Q: The target is a DUF3783 domain-containing protein from Clostridium, and the binder is a 64-residue minibinder.

Target sequence: MSRPCIIICNFNDKEAKLLKTYGSMMGLKDQIRVNWTNGNTLVKDILEDNISSECEEEIRDRAIIFNDLPNMKVSMFIDNMKKMRIAPAMKAIVTETSINWTLSHLLKNLIEERKAERQGREAKHIEE

Starting design: SKKLEESEEIRKHFLTVAKSFIEQEVRAVVEGGDDVDDALSRLQKLLSSAGEALLKALRDILTQ

Here is the predicted structure of the unmutated complex.
Amino acid sequence: MSRPCIIICNFNDKEAKLLKTYGSMMGLKDQIRVNWTNGNTLVKDILEDNISSECEEEIRDRAIIFNDLPNMKVSMFIDNMKKMRIAPAMKAIVTETSINWTLSHLLKNLIEERKAERQGREAKHIEE
Amino acid sequence: SKKLEESEEIRKHFLTVAKSFIEQEVRAVVEGGDDVDDALSRLQKLLSSAGEALLKALRDILTQ
Repeated sequence: MSRPCIIICNFNDKEAKLLKTYGSMMGLKDQIRVNWTNGNTLVKDILEDNISSECEEEIRDRAIIFNDLPNMKVSMFIDNMKKMRIAPAMKAIVTETSINWTLSHLLKNLIEERKAERQGREAKHIEE
Repeated sequence: SKKLEESEEIRKHFLTVAKSFIEQEVRAVVEGGDDVDDALSRLQKLLSSAGEALLKALRDILTQ
């Protein structure tokens, strides 16, 4: 099932409204908003609008997760975000692997990758 | 005023997006060999859609 969209995580109301406007300008009108309280929801369930408010960890980092979008569109979206100085966020593309992860697991993986990049080490990929 | 500041920010975002669309379609012709009329037709649609989003955002700002 194809759903070209972005999942935006842990943005406040003002930031989410800005991303919705900016996304509409870029032709990305389908946006799914989640936060850390949805941490136990699988990415595939988020993509079906089946989101629960169950979590075991409070991971408040901002993230934007791209699904089923052409690579050029993803790159342009990210580049324009940087130019517009929209709140910094971790970024991921949904894969055949990560679609089966919980939101919390995806966020932890992104945090580890960010830490490795800042320290010059290869990112550890945490898989279930 | 707060409304003027918010309008200025939205304007800057729109200009950034529009610049990217123009660069993309111009490059498709110059570097990619695309037909000029096809590229400009795509650009017109992209700018029109972005403009609709801009107007919605401005309406929200000016009526809050």

How does this design sit on the target?

A: All the structures and binding effects described here are computed predictions, not laboratory measurements. The binder uses two helices. Along the first, H13 meets the target's L18 and M84, F14 its M25, and T16 its N80, K83 and M84. V17 rests against the target's Y22, M25 and M26, while S20 touches its M76 and hydrogen-bonds to its N80. Further on, F21 meets target M26 and M76, and Q24 reaches target M72 and M76. From the second helix, A50, A53 and L54 gather around target M25, with A53 also touching target S24.

Q: What does A50F do?

A: The modelled interface deteriorates sharply. The binder's alanine lies against target M25, and with phenylalanine there the binder has no reliable predicted placement. The ring is probably too large for a space that suits a methyl group.

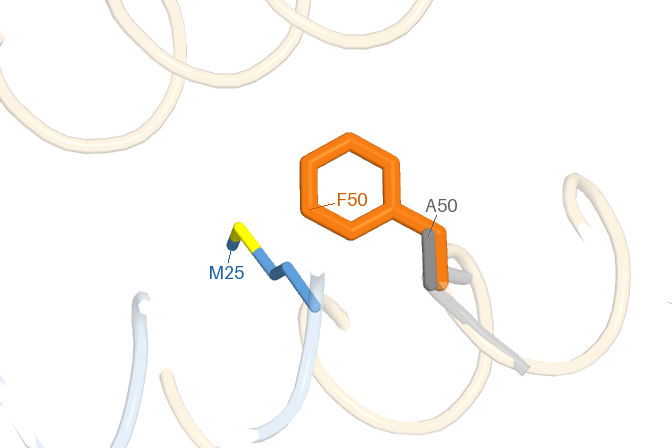
A50F is laid onto the earlier design's pose, with the old side chain gray, the new one orange and target M25 blue. Dashes in these pictures mark polar contacts in a single prediction; the text follows the consensus of the predictions, so the two can differ.

Q: And F21W, on the first helix?

A: The modelled interaction gets weaker. Phenylalanine contacts target M26 and M76, whose flexible, nonpolar side chains generally suit an aromatic ring. Tryptophan may be too bulky, but the mutant's position is too uncertain to show its contacts.

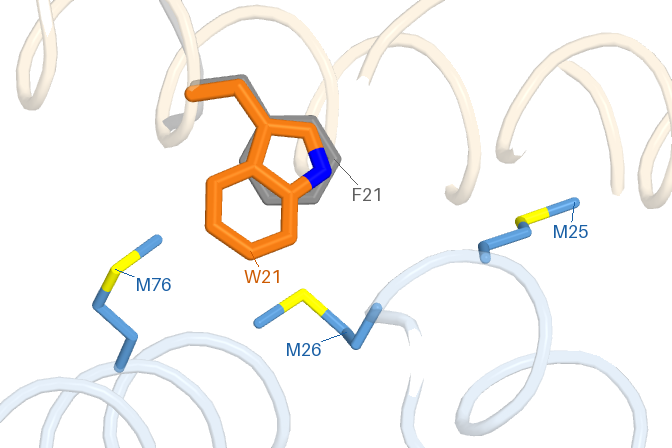
F21W is shown with target M25, M26 and M76.

Q: How does F14V fare?

A: It leaves the modelled interaction much weaker. F14 leans on target M25, and the valine mutant settles into no dependable arrangement. A short, branched side chain plausibly cannot cover the methionine as the ring does, and valine is also less suited to a helix.

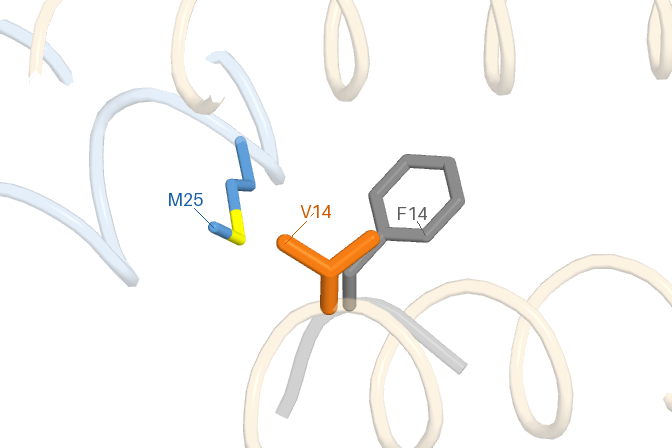
F14V appears beside target M25.

Q: What about A50V?

A: Here too the modelled interface deteriorates badly. Alanine's contact with target M25 gives way to a complex that cannot be predicted with confidence. Since valine and phenylalanine both do poorly, position 50 seems to have very little spare room.

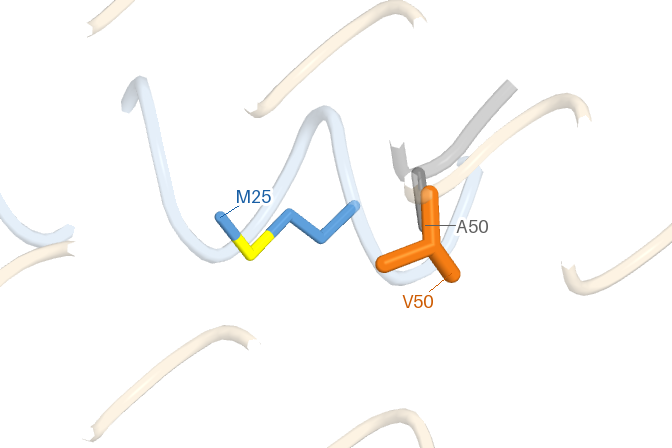
A50V is drawn next to target M25.

Q: What happens with T16I?

A: The modelled interface improves greatly, and this mutant becomes the current lead. Isoleucine touches the same target residues as threonine: N80, K83 and M84. Giving up a hydroxyl for more hydrocarbon probably suits the methionine and the carbon stem of the lysine. Elsewhere, binder I10 gains contact with target T21 and M25, so a small adjustment in how the helix sits may contribute.

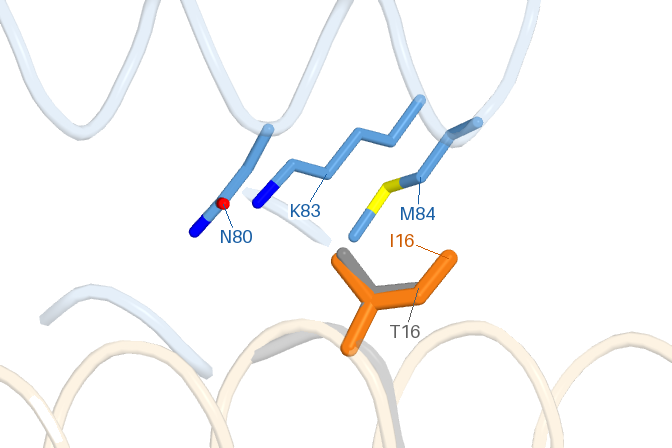
T16I is shown among target N80, K83 and M84.

Q: And I16Y at that same position?

A: The modelled interaction becomes far weaker, so isoleucine stays. Tyrosine keeps target N80 and K83 but loses M84. Binder V17 also loses target Y22, while binder H13 picks up target Y22 and M25. The long ring may fit poorly enough to disturb its neighbours along the helix.

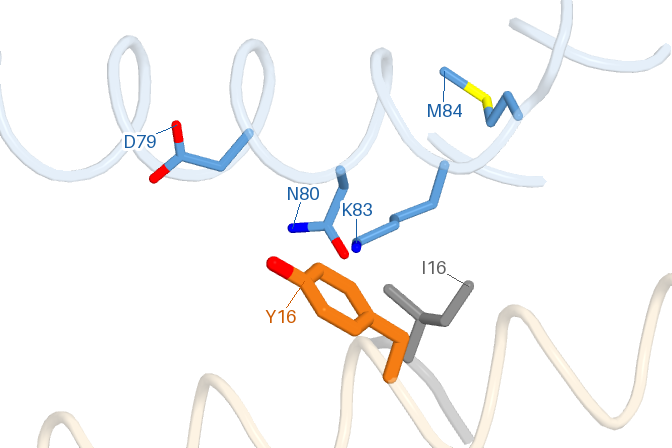
I16Y appears with target D79, N80, K83 and M84.

Q: What does L54K do to the current lead?

A: It causes a severe deterioration of the modelled interface. Leucine is part of the nonpolar surface around target M25, and with lysine the predicted docking becomes unreliable. A likely reason is the cost of placing a charge beside that methionine.

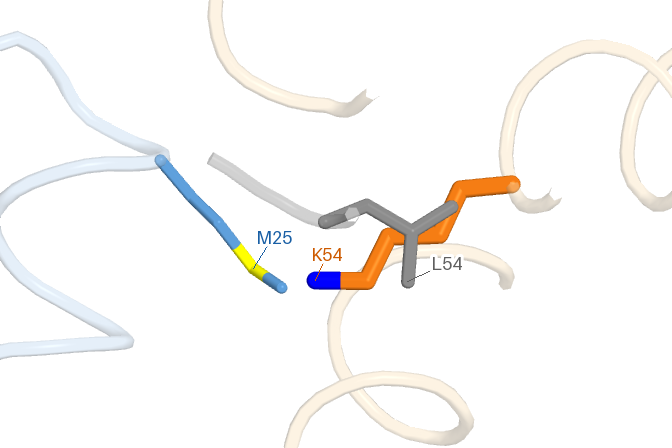
L54K is laid onto the earlier design's pose near target M25.

Q: How about S49Q, also on the second helix?

A: The modelled interaction gets stronger, making T16I/S49Q the current lead. Serine only grazes target S24, whereas glutamine hydrogen-bonds to the backbone of target M25 and lies against G27 in the adjoining target loop. The extra length apparently brings a polar group within reach of the backbone. The gain comes even though binder L54 draws away from target M25.

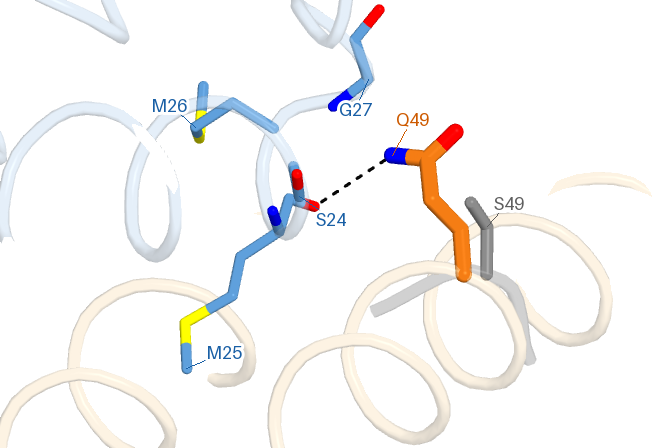
S49Q is shown with target S24, M25, M26 and G27.

Q: With Q49 in the binder, what does I16Y do?

A: The modelled interface again deteriorates steeply. This time tyrosine keeps target M84 but gives up N80 and K83. Binder Q49 loses target G27, though L54 regains target M25. In both backgrounds tyrosine covers only part of the patch that isoleucine spans, which suggests a mismatch of shape.

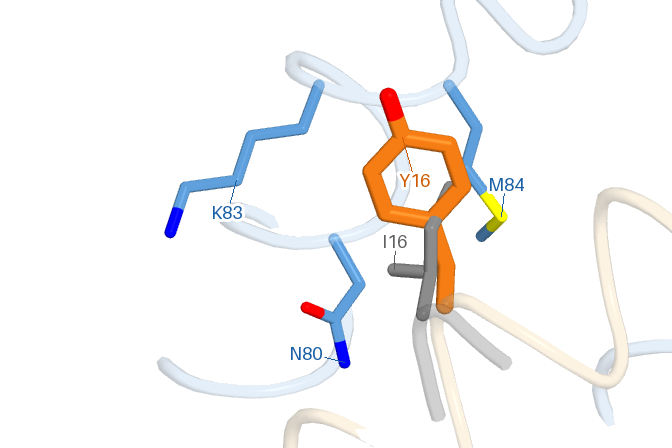
I16Y is drawn beside target N80, K83 and M84.

Q: What comes of A53Y?

A: A much weaker modelled interaction. Tyrosine touches target S24 and M25 just as alanine does, but binder I10 loses target T21 and binder Q49 loses target G27. The ring may prop the two proteins apart, keeping its own contacts at the expense of others.

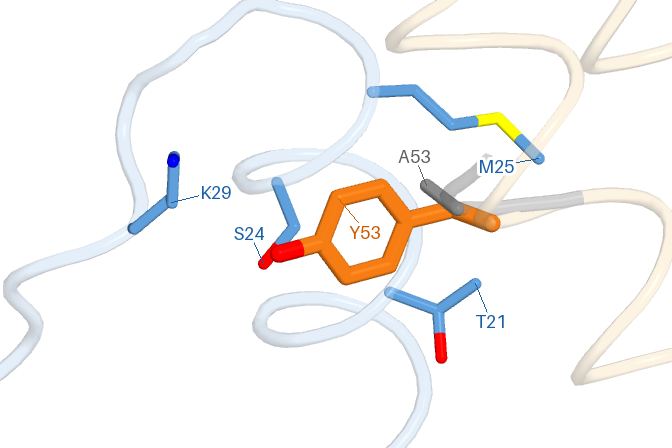
A53Y appears with target T21, S24, M25 and K29.

Q: And F21W in the current lead?

A: The modelled interface deteriorates, as it does when this swap is made in the starting design. Here tryptophan meets target M26 and M76, the same partners as phenylalanine, so the contacts alone do not explain the loss.

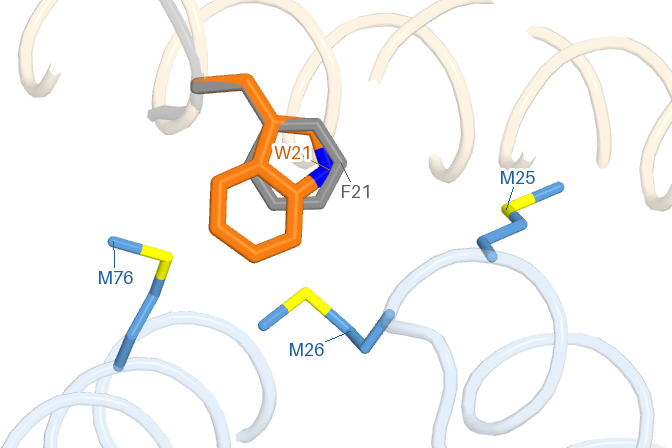
F21W is drawn alongside target M25, M26 and M76.

Q: What is the effect of Q24L?

A: The modelled interaction is essentially unchanged, and the swap is not kept. In the current lead, glutamine touches target M76. Leucine touches both M72 and M76 of the target, but binder S20 loses its contact with that M76. The gain and loss may cancel.

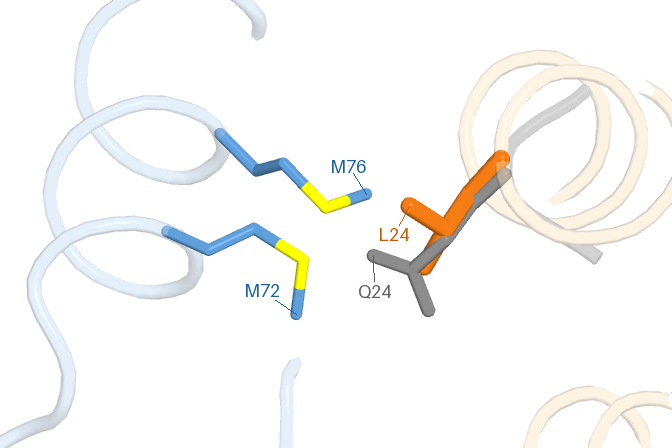
Q24L is shown with target M72 and M76.

Q: How does Q49N compare?

A: The modelled interface holds about level, so glutamine remains. In place of glutamine's contacts with target M25 and G27, asparagine hydrogen-bonds to the backbone of target S24 and to target K29. Binder L54 also returns to target M25. Either amide seems able to find useful polar partners here.

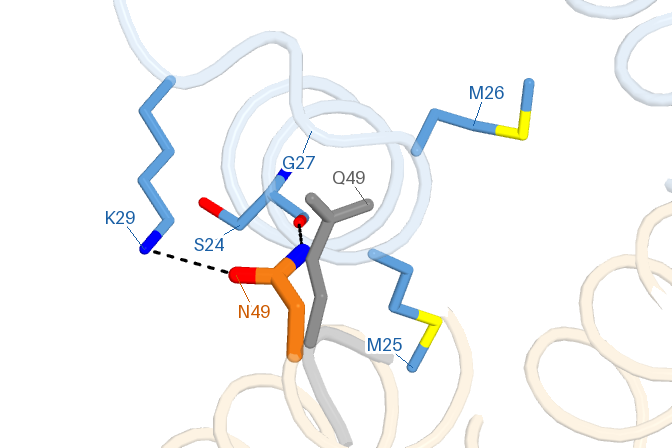
Q49N appears among target S24, M25, M26, G27 and K29.

Q: What about H13M, back on the first helix?

A: The modelled interface improves, and this swap joins the current lead. Histidine touches target L18 and M84. Methionine keeps those and adds target T21, Y22 and M25, although binder I10 loses target M25. A flexible, nonpolar chain probably follows this largely hydrophobic surface better than a rigid, polar ring can.

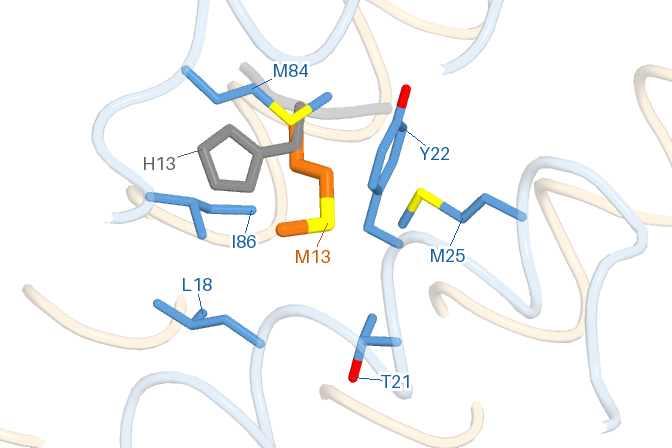
H13M is shown with target L18, T21, Y22, M25, M84 and I86.

Q: What does S20E change?

A: The modelled interaction gets weaker. Glutamate still touches target M76 and N80, but serine's hydrogen bond to that asparagine is gone, and binder F21 and Q24 both lose target M76. The longer, charged side chain may crowd a spot where a small hydroxyl fits.

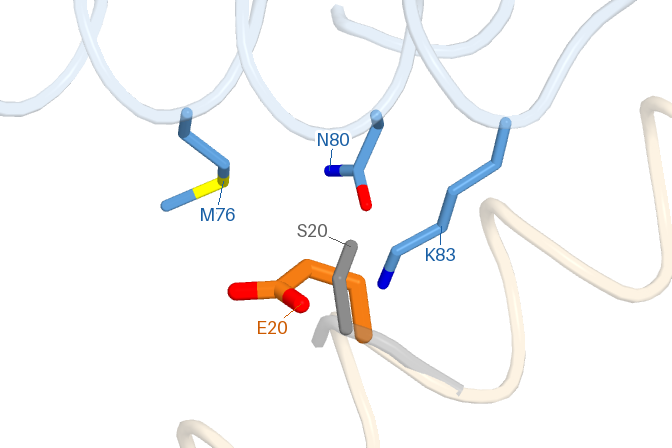
S20E is drawn with target M76, N80 and K83.

Q: And L54H?

A: The modelled interaction stays much the same, and leucine is retained. In the current lead it only brushes target M25, while histidine makes fuller contact. Histidine is mostly uncharged at neutral pH, which may be why it is tolerated where lysine is not, though the two swaps are made in different backgrounds.

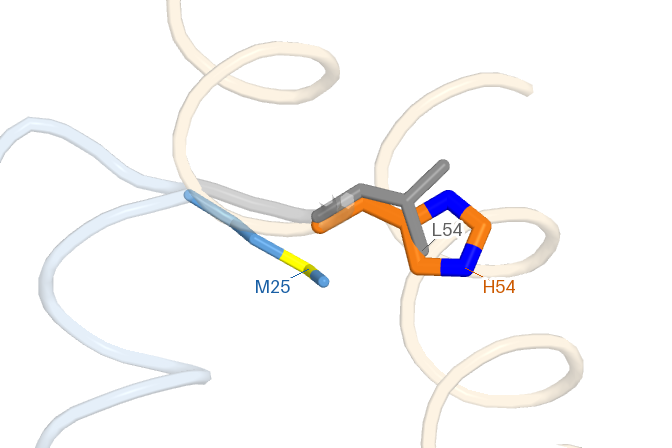
L54H appears next to target M25.

Q: Which design ranks highest overall?

A: The one carrying H13M/T16I/S49Q. Its interface is predicted with confidence, and its modelled interaction is far stronger than that of the starting design.

Its sequence is: SKKLEESEEIRKMFLIVAKSFIEQEVRAVVEGGDDVDDALSRLQKLLSQAGEALLKALRDILTQ

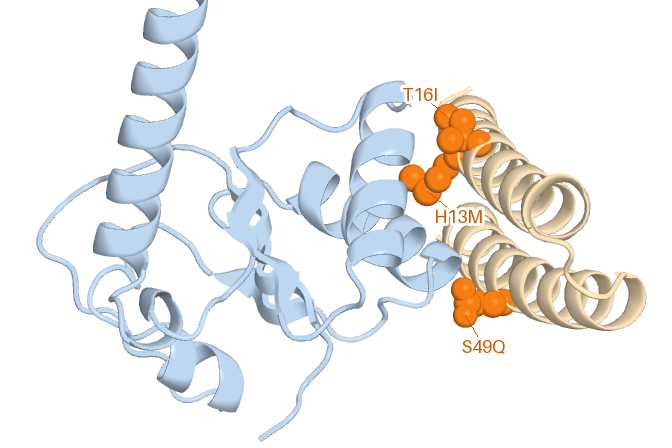
The whole final complex has the target in pale blue and the binder in pale orange, with the H13M/T16I/S49Q side chains as orange spheres.

Q: So what does this target want from a binder?

A: The predictions favor a closely fitted, nonpolar face against the target's methionines, especially M25, which both binder helices contact. On the first helix, that means flexible methionine at 13, isoleucine at 16, and phenylalanine at 14 and 21. Binder V17 sits in the middle of this face, though no mutant tests it. On the second helix, they favor small alanines at 50 and 53.

Polar side chains are favored where they make hydrogen bonds: serine at binder position 20 for target N80, and glutamine or asparagine at 49 for the target backbone around S24 and M25. Binder positions 24 and 54 allow some latitude, accepting leucine and histidine respectively.

In the binder, the predictions argue against extra bulk at 50 or 53, tyrosine at 16, tryptophan at 21, shrinking 14 to valine, and the charged replacements glutamate at 20 and lysine at 54.